The target is the bacterial DNA-directed RNA polymerase subunit omega.

Target sequence: MARITVEDCLQQIPNRFLLVMVAAKRTKQLYKGGQPLIENKSNNKRVVHCLREIAAGKVDYEIPARKA

Starting minibinder sequence: SALAIKRAFLRIARRMKREMQDLLKGIKDDDDPSDELKNMVRQDIKDVDKVINGQPGVDMSLFMDGLMLLVDDLADQGDPDAILLKDAFLRANQ

Structure prediction before any mutation:
Amino acid sequence: MARITVEDCLQQIPNRFLLVMVAAKRTKQLYKGGQPLIENKSNNKRVVHCLREIAAGKVDYEIPARKA
Amino acid sequence: SALAIKRAFLRIARRMKREMQDLLKGIKDDDDPSDELKNMVRQDIKDVDKVINGQPGVDMSLFMDGLMLLVDDLADQGDPDAILLKDAFLRANQ
């Protein structure tokens, strides 16, 4: 199981909209020269790299409180 | 007003769709040979379109969590539509 799966990502972020938006935000950070959270060995594969970071539980995210 | 909130919501939901479309373009076939990741993103894009077009069938609690990630970022950048939405959602006692 070296490849990531949707299930691996959803175990860390159990909301498919939130998962995709966290990945989009992190991918844009890497395009702007942001620090990779794990080693990126893949050429031109920043999106899959970000999904691997999520599946490893390395990506922190926060949304505003809307549930009180 | 309710109309201004609706217009702000739709503008930011369209931005959310563009962000998902950009992510989808970055997923290469050899990284996703079963299309599992691409199909999840495609389904999310379809669901965002349903929300934009007022169609049913989208879990709005899940959708709003994703939308609010973008709203928070844009509000921090001074986007007046995002600020309006953030204020509106706080007042709704959610």

Every structure and binding outcome here comes from computation rather than measurement.

Round 1 tests D30E+L69F, which is classed as neutral for predicted affinity. On binder helix 3, L69 rests against target L18, M21, V22 and I63, and phenylalanine keeps most of these partners while trading I63 for K25. Binder loop residue 30 only grazes target K45 as either acid. The hydrophobic patch seems to accept either nonpolar side chain, and the starting design remains the reference, the best design so far.

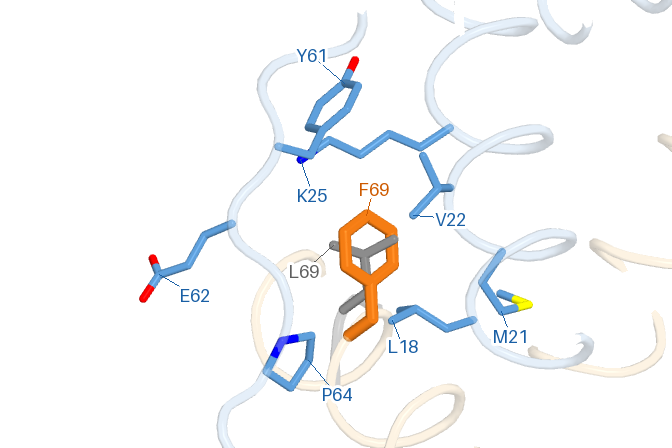
L69F near target L18, M21, V22 and K25, with the old side chain in gray, the new one in orange and target residues in blue. Throughout, dashed lines are the polar contacts of just the one model drawn; some don't hold up in repeat predictions, and the text doesn't count them.

Under D59W+G66F, in round 2, predicted affinity goes down. Binder loop residue D59 only brushes target F17, and G66 on helix 3 lies lightly over target F17, L18 and M21. Both new rings make fuller contact, but the binder shifts, and its M16 loses target F17 and M21. The added bulk may gain local packing at the expense of helix 1.

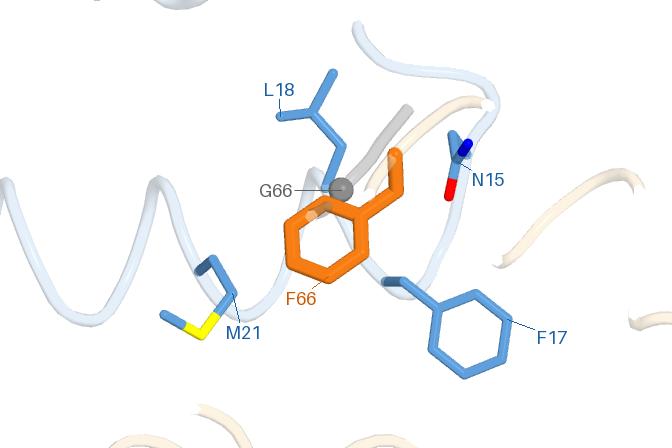
G66F beside target N15, F17, L18 and M21.

Round 3 evaluates M64A+G66Y, which is predicted to hurt binding severely. Alanine gives up the faint contact between binder M64 and target R66. Tyrosine presses on target F17, L18 and M21, while binder M16 again loses its partners and binder E19 comes off target M21. Neither mutation is tested alone, but the repeated pattern suggests that a ring at position 66 props the interface open.

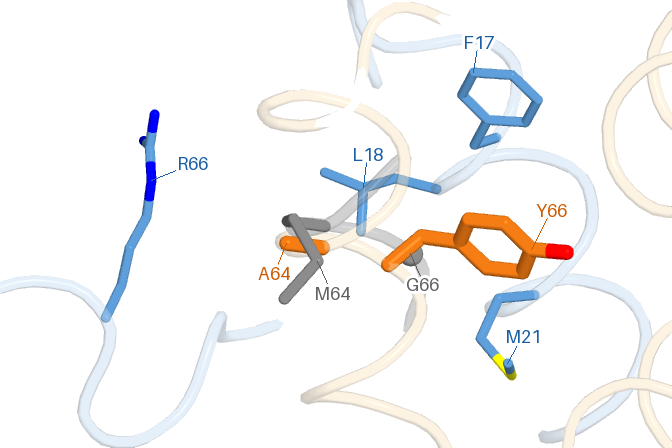
M64A+G66Y with target F17, L18, M21 and R66.

In round 4, D44F+D47Y reduces predicted binding. Both aspartates, on binder helix 2, form salt bridges with target R16 and lie against target F17. The aromatic replacements keep F17, and binder F44 reaches target V20, but neither can pair with the arginine's charge. More hydrophobic surface is apparently a poor exchange for these salt bridges.

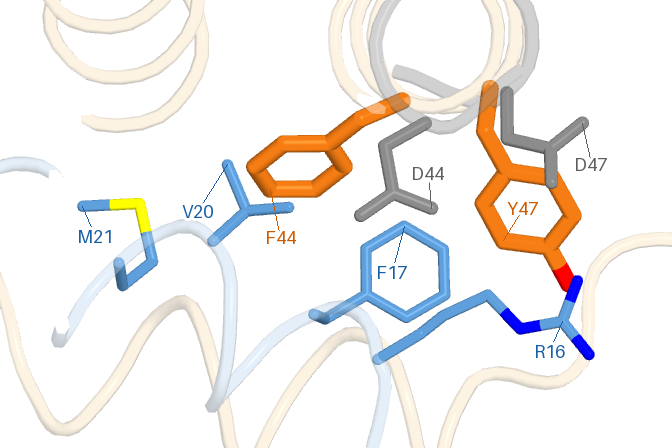
D44F+D47Y facing target R16, F17, V20 and M21.

Round 5 brings E36H+G66M, a probable impairment of modelled binding. On binder helix 2, E36 contacts target T5 and V6 and hydrogen bonds to the V6 backbone, whereas histidine hardly reaches V6. Binder M66 settles against target F17 and M21, and binder M16 once more loses F17. The missing hydrogen bond, crowding at position 66, or both could be responsible.

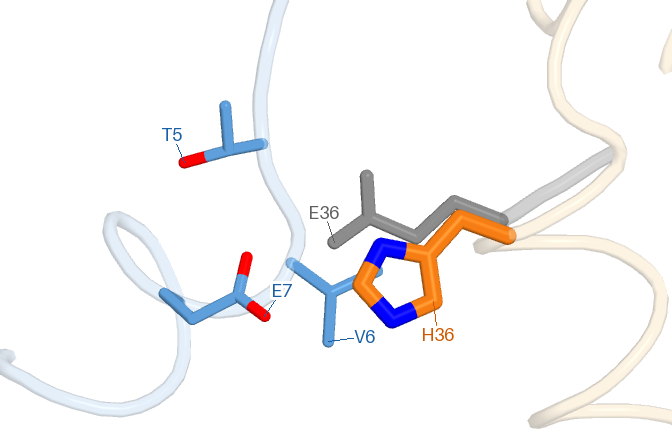
E36H next to target T5, V6 and E7.

Round 6 tests F63D+D65N, classed as lowering predicted affinity. On binder helix 3, F63 lies against target F17, while the new aspartate hydrogen bonds to target N15 instead. Binder D65 has a hydrogen bond to N15 and a salt bridge with target R66; asparagine loses both, keeping target I63 and adding L18. The new contacts probably cannot replace an aromatic contact and a charge pair.

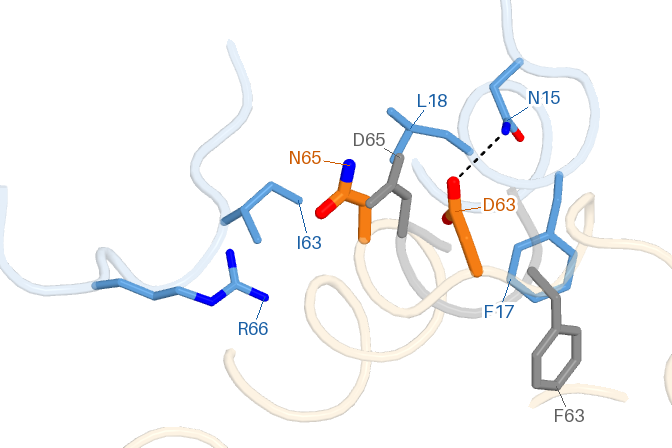
F63D+D65N among target N15, F17, L18, I63 and R66.

With M20Q+L62M, in round 7, computed affinity holds steady. On binder helix 1, M20 covers target V20 and M21, and glutamine keeps only V20. On helix 3, methionine reproduces the contacts of L62 with target N15 and F17. The hydrogen bond to N15 uses the binder's backbone, which may explain why it survives the change.

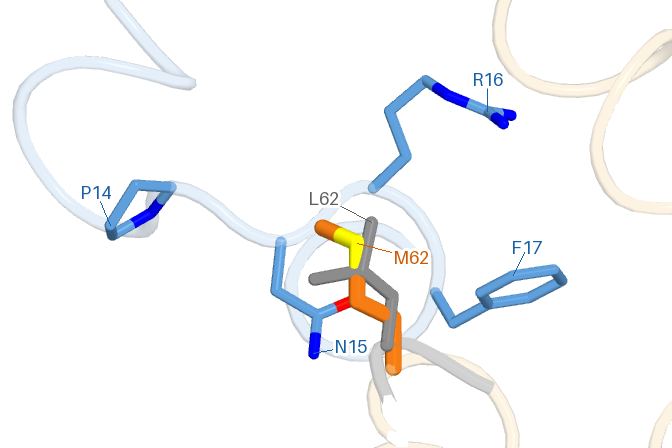
L62M alongside target P14, N15, R16 and F17.

Round 8 evaluates D72Q+F89Y, which is predicted to help binding. On binder helix 3, D72 contacts target P64, and the longer, neutral glutamine also reaches target E62. On helix 4, F89 has no lasting partner, but tyrosine meets target P64 and R66. Removing a negative charge near E62 and offering a hydroxyl near R66 could both suit this target loop, although their effects cannot be separated. Despite some lost contacts around target I4 to V6, this variant becomes the reference, and both mutations carry forward.

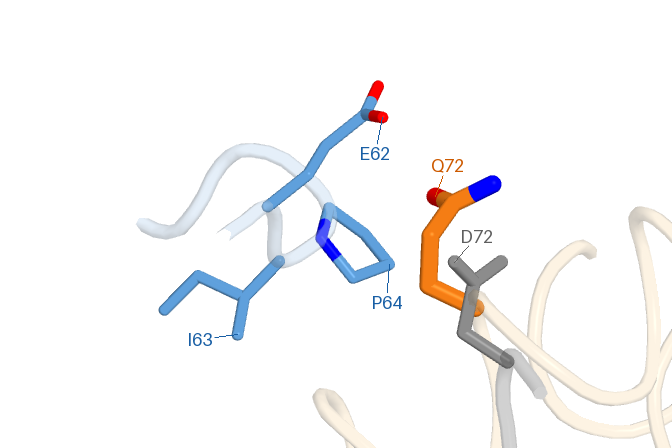
D72Q beside target E62, I63 and P64.

In round 9, D32I+F63L leaves predicted binding about the same. Binder loop residue D32 has no consistent contact in the reference, while isoleucine reaches target R3 and V48; nearby, binder D31 loses target K45. Leucine at binder position 63 still meets target F17, suggesting that a nonpolar side chain there need not be aromatic. Neither mutation is kept.

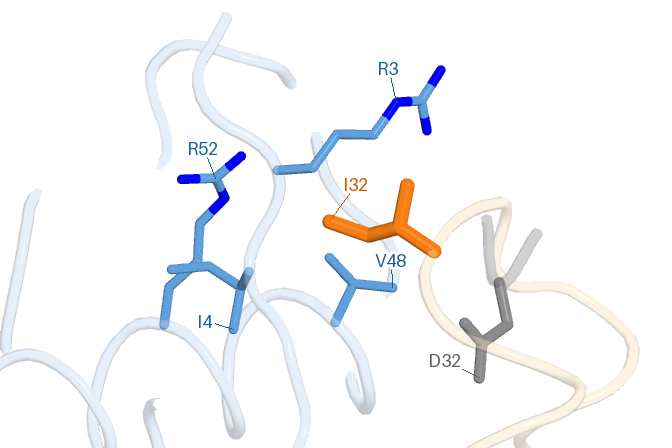
D32I near target R3, I4, V48 and R52, with the old binder laid onto the new pose.

Round 10 brings L23V+G66A, a probable improvement in modelled binding. On binder helix 1, L23 contacts target A23, A24 and T27 in the reference, while the shorter valine sits on target V20 and A24. At binder position 66, alanine turns glancing contacts into packing against target F17 and L18. A methyl group may fill a space too tight for phenylalanine, tyrosine or methionine, and alanine also favors helices more than glycine does. The gain belongs to the pair, which joins D72Q+F89Y in the new reference.

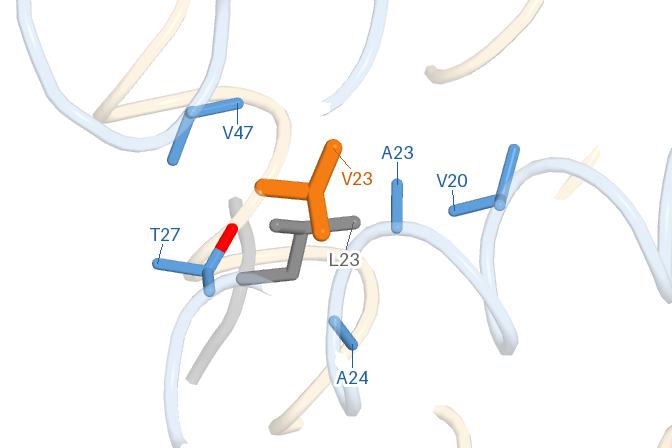
L23V facing target V20, A23, A24, T27 and V47.

Round 11 tests V23I+L62V, classed as neutral for predicted affinity. Isoleucine keeps target V20 and A24 and adds target A23 and V47. Binder V62 preserves the packing on target N15 and F17 and the backbone hydrogen bond. Both sites appear to tolerate modest aliphatic changes, and the reference stands.

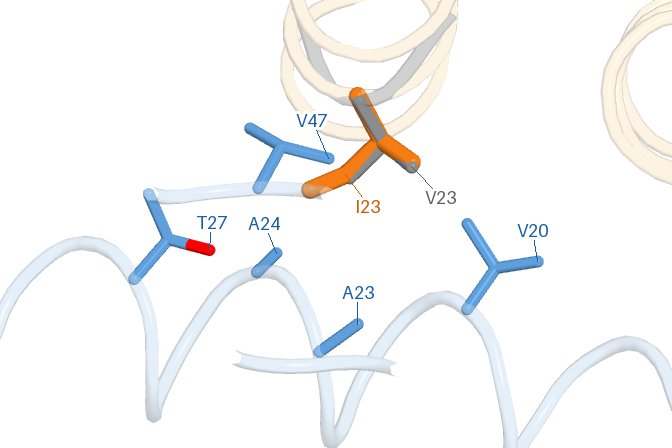
V23I with target V20, A23, A24, T27 and V47.

Under D30M+D59N, in round 12, expected affinity falls. In the reference, binder loop residue D30 hydrogen bonds to target N44 and the backbone of target K45, and also touches target V48. Methionine contacts target I4 and V48 but makes neither bond. Binder residue 59 only skims target F17 before and after, so the lost polar contacts are the likelier cause.

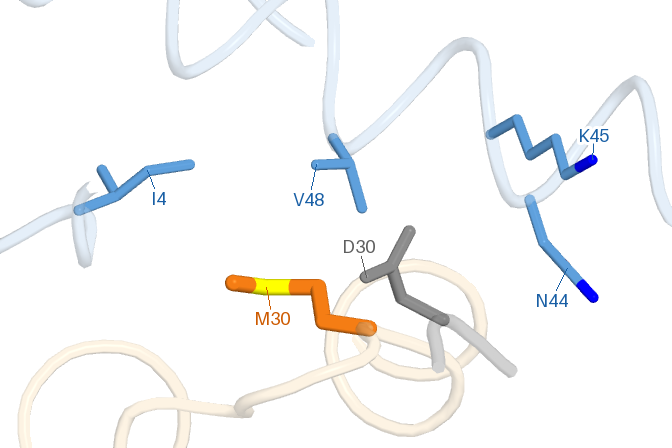
D30M among target I4, N44, K45 and V48.

Round 13 evaluates E19M+L90E, which is predicted to hurt binding. On binder helix 1, E19 lies across target M21 and forms a salt bridge with target K28. Methionine keeps M21 and adds target A24, but gives up the charge pair. On helix 4, residue 90 stays at the fringe of target P64. The broken salt bridge is a plausible cause, though the new charge at 90 may contribute.

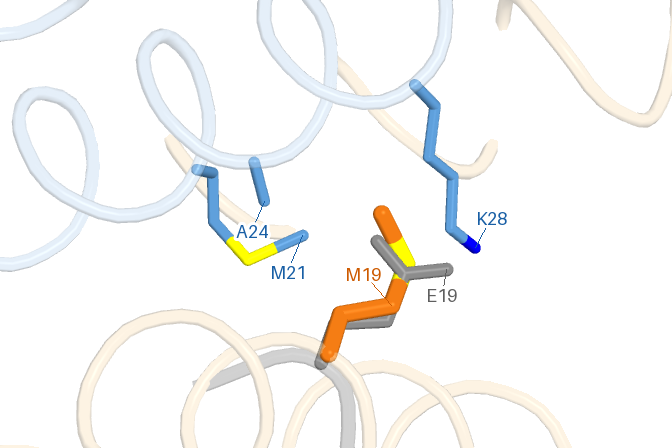
E19M next to target M21, A24 and K28.

In round 14, M20L+D30V weakens computed binding. Binder M20 spans target F17, V20 and M21, and leucine no longer reaches F17. Binder V30 retains target V48 but loses the hydrogen bonds to target N44 and K45. As in round 12, a nonpolar residue at 30 accompanies a decline, supporting a role for those bonds without isolating it.

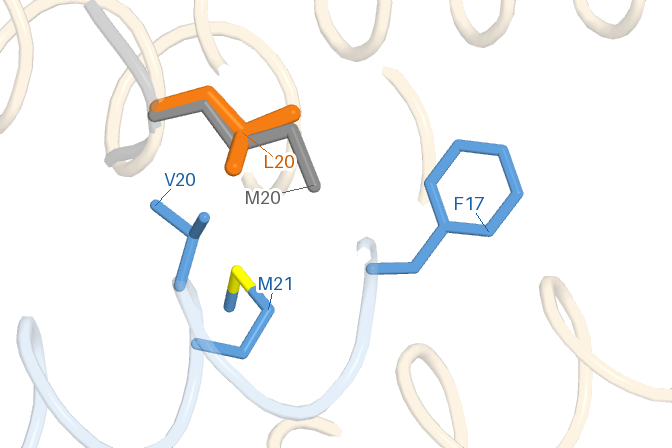
M20L beside target F17, V20 and M21.

Round 15 brings E36W+A66E, a probable large impairment of modelled binding. In the reference, binder E36 hydrogen bonds to the backbone of target V6, and binder A66 nestles against target F17 and L18. The variant cannot be placed reliably on the target, so no new contacts can explain the result. Chemically, forcing a carboxylate into a tight nonpolar site should be costly, and tryptophan cannot accept a hydrogen bond as glutamate does.

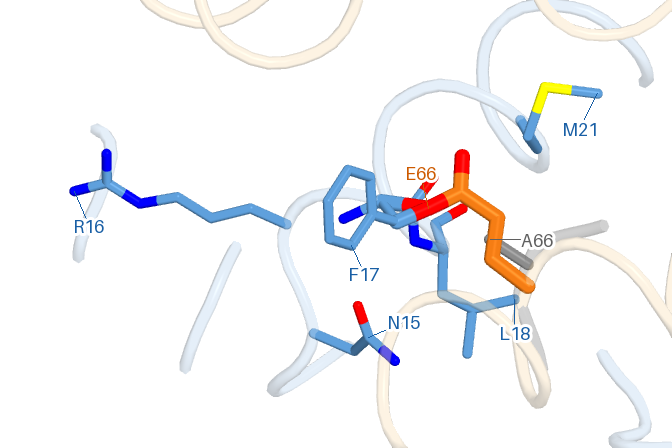
A66E with target N15, R16, F17, L18 and M21.

Round 16 tests E19V+L62F, classed as lowering predicted affinity. Binder V19 still touches target M21 but has no salt bridge to target K28. Binder F62 keeps the leucine's contacts and adds target P14. Since methionine and valine appear tolerated at 62, and round 13 also removes E19, the lost charge pair is the simpler explanation, although the ring's bulk could matter too.

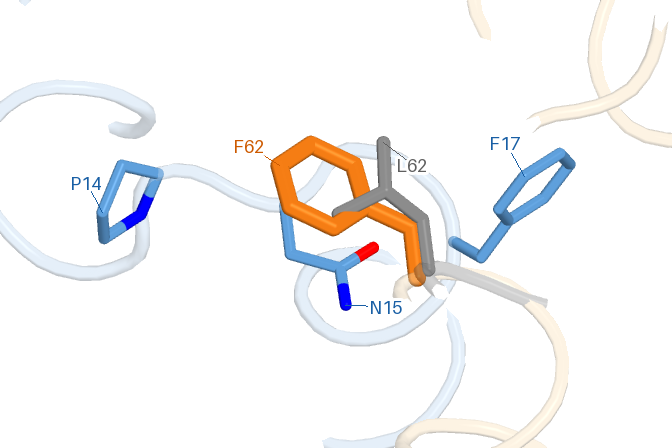
L62F near target P14, N15 and F17.

With G26D+L69N, in round 17, predicted affinity drops. On binder helix 1, G26 is only in slight contact with target V47 and V48, and aspartate rests against V47. Asparagine at binder position 69 keeps target L18 and hydrogen bonds to the backbone of target E62, but leaves target M21, V22 and I63. Given the tolerance for phenylalanine in round 1, this patch probably needs a sizeable nonpolar partner.

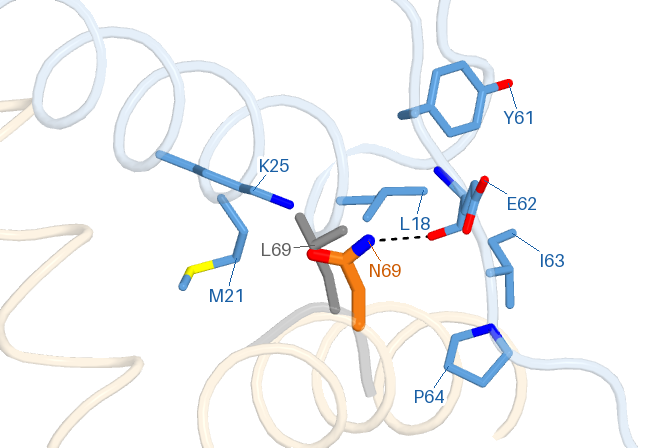
L69N among target L18, M21, K25, E62 and I63.

The best design overall is the reference from round 10, carrying L23V+G66A+D72Q+F89Y. It is predicted to bind far better than the start, and its interface is modelled with confidence.

Final sequence: SALAIKRAFLRIARRMKREMQDVLKGIKDDDDPSDELKNMVRQDIKDVDKVINGQPGVDMSLFMDALMLLVQDLADQGDPDAILLKDAYLRANQ

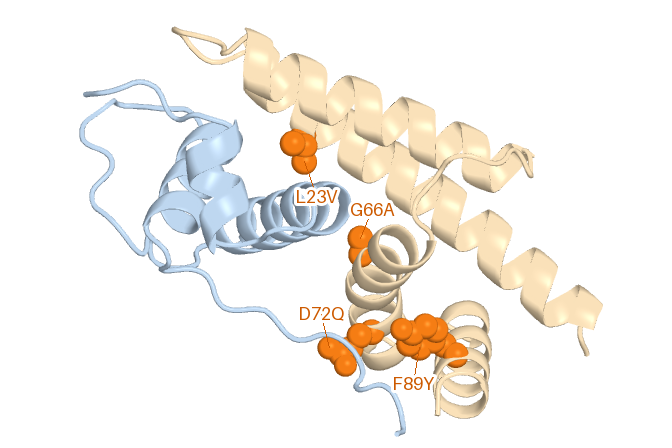
The whole final complex, with the target in pale blue, the binder in pale orange and the side chains that differ from the start as orange spheres.

The predictions favor a binder that covers target F17, L18, V20, M21 and V22 with closely fitting nonpolar side chains. Binder M20, V23, L62, F63, A66 and L69 supply much of that surface. Positions 23, 62, 63 and 69 appear to allow some hydrophobic substitutions, while 66 fares best with alanine, and every variant with a large or charged residue there does worse.

Around this center, the predictions favor acidic binder residues: E19 for target K28, D44 and D47 for target R16, and D65 for target R66, with D30 hydrogen bonding to target N44 and K45, and E36 to target V6. Neutral polar Q72 and Y89 on the binder together suit the target loop from E62 to R66. Because the mutations come in pairs, each single-position preference is an inference. The changes to avoid are crowding position 66, making 63 or 69 polar, and trading the surrounding salt bridges and hydrogen bonds for extra hydrophobic contact.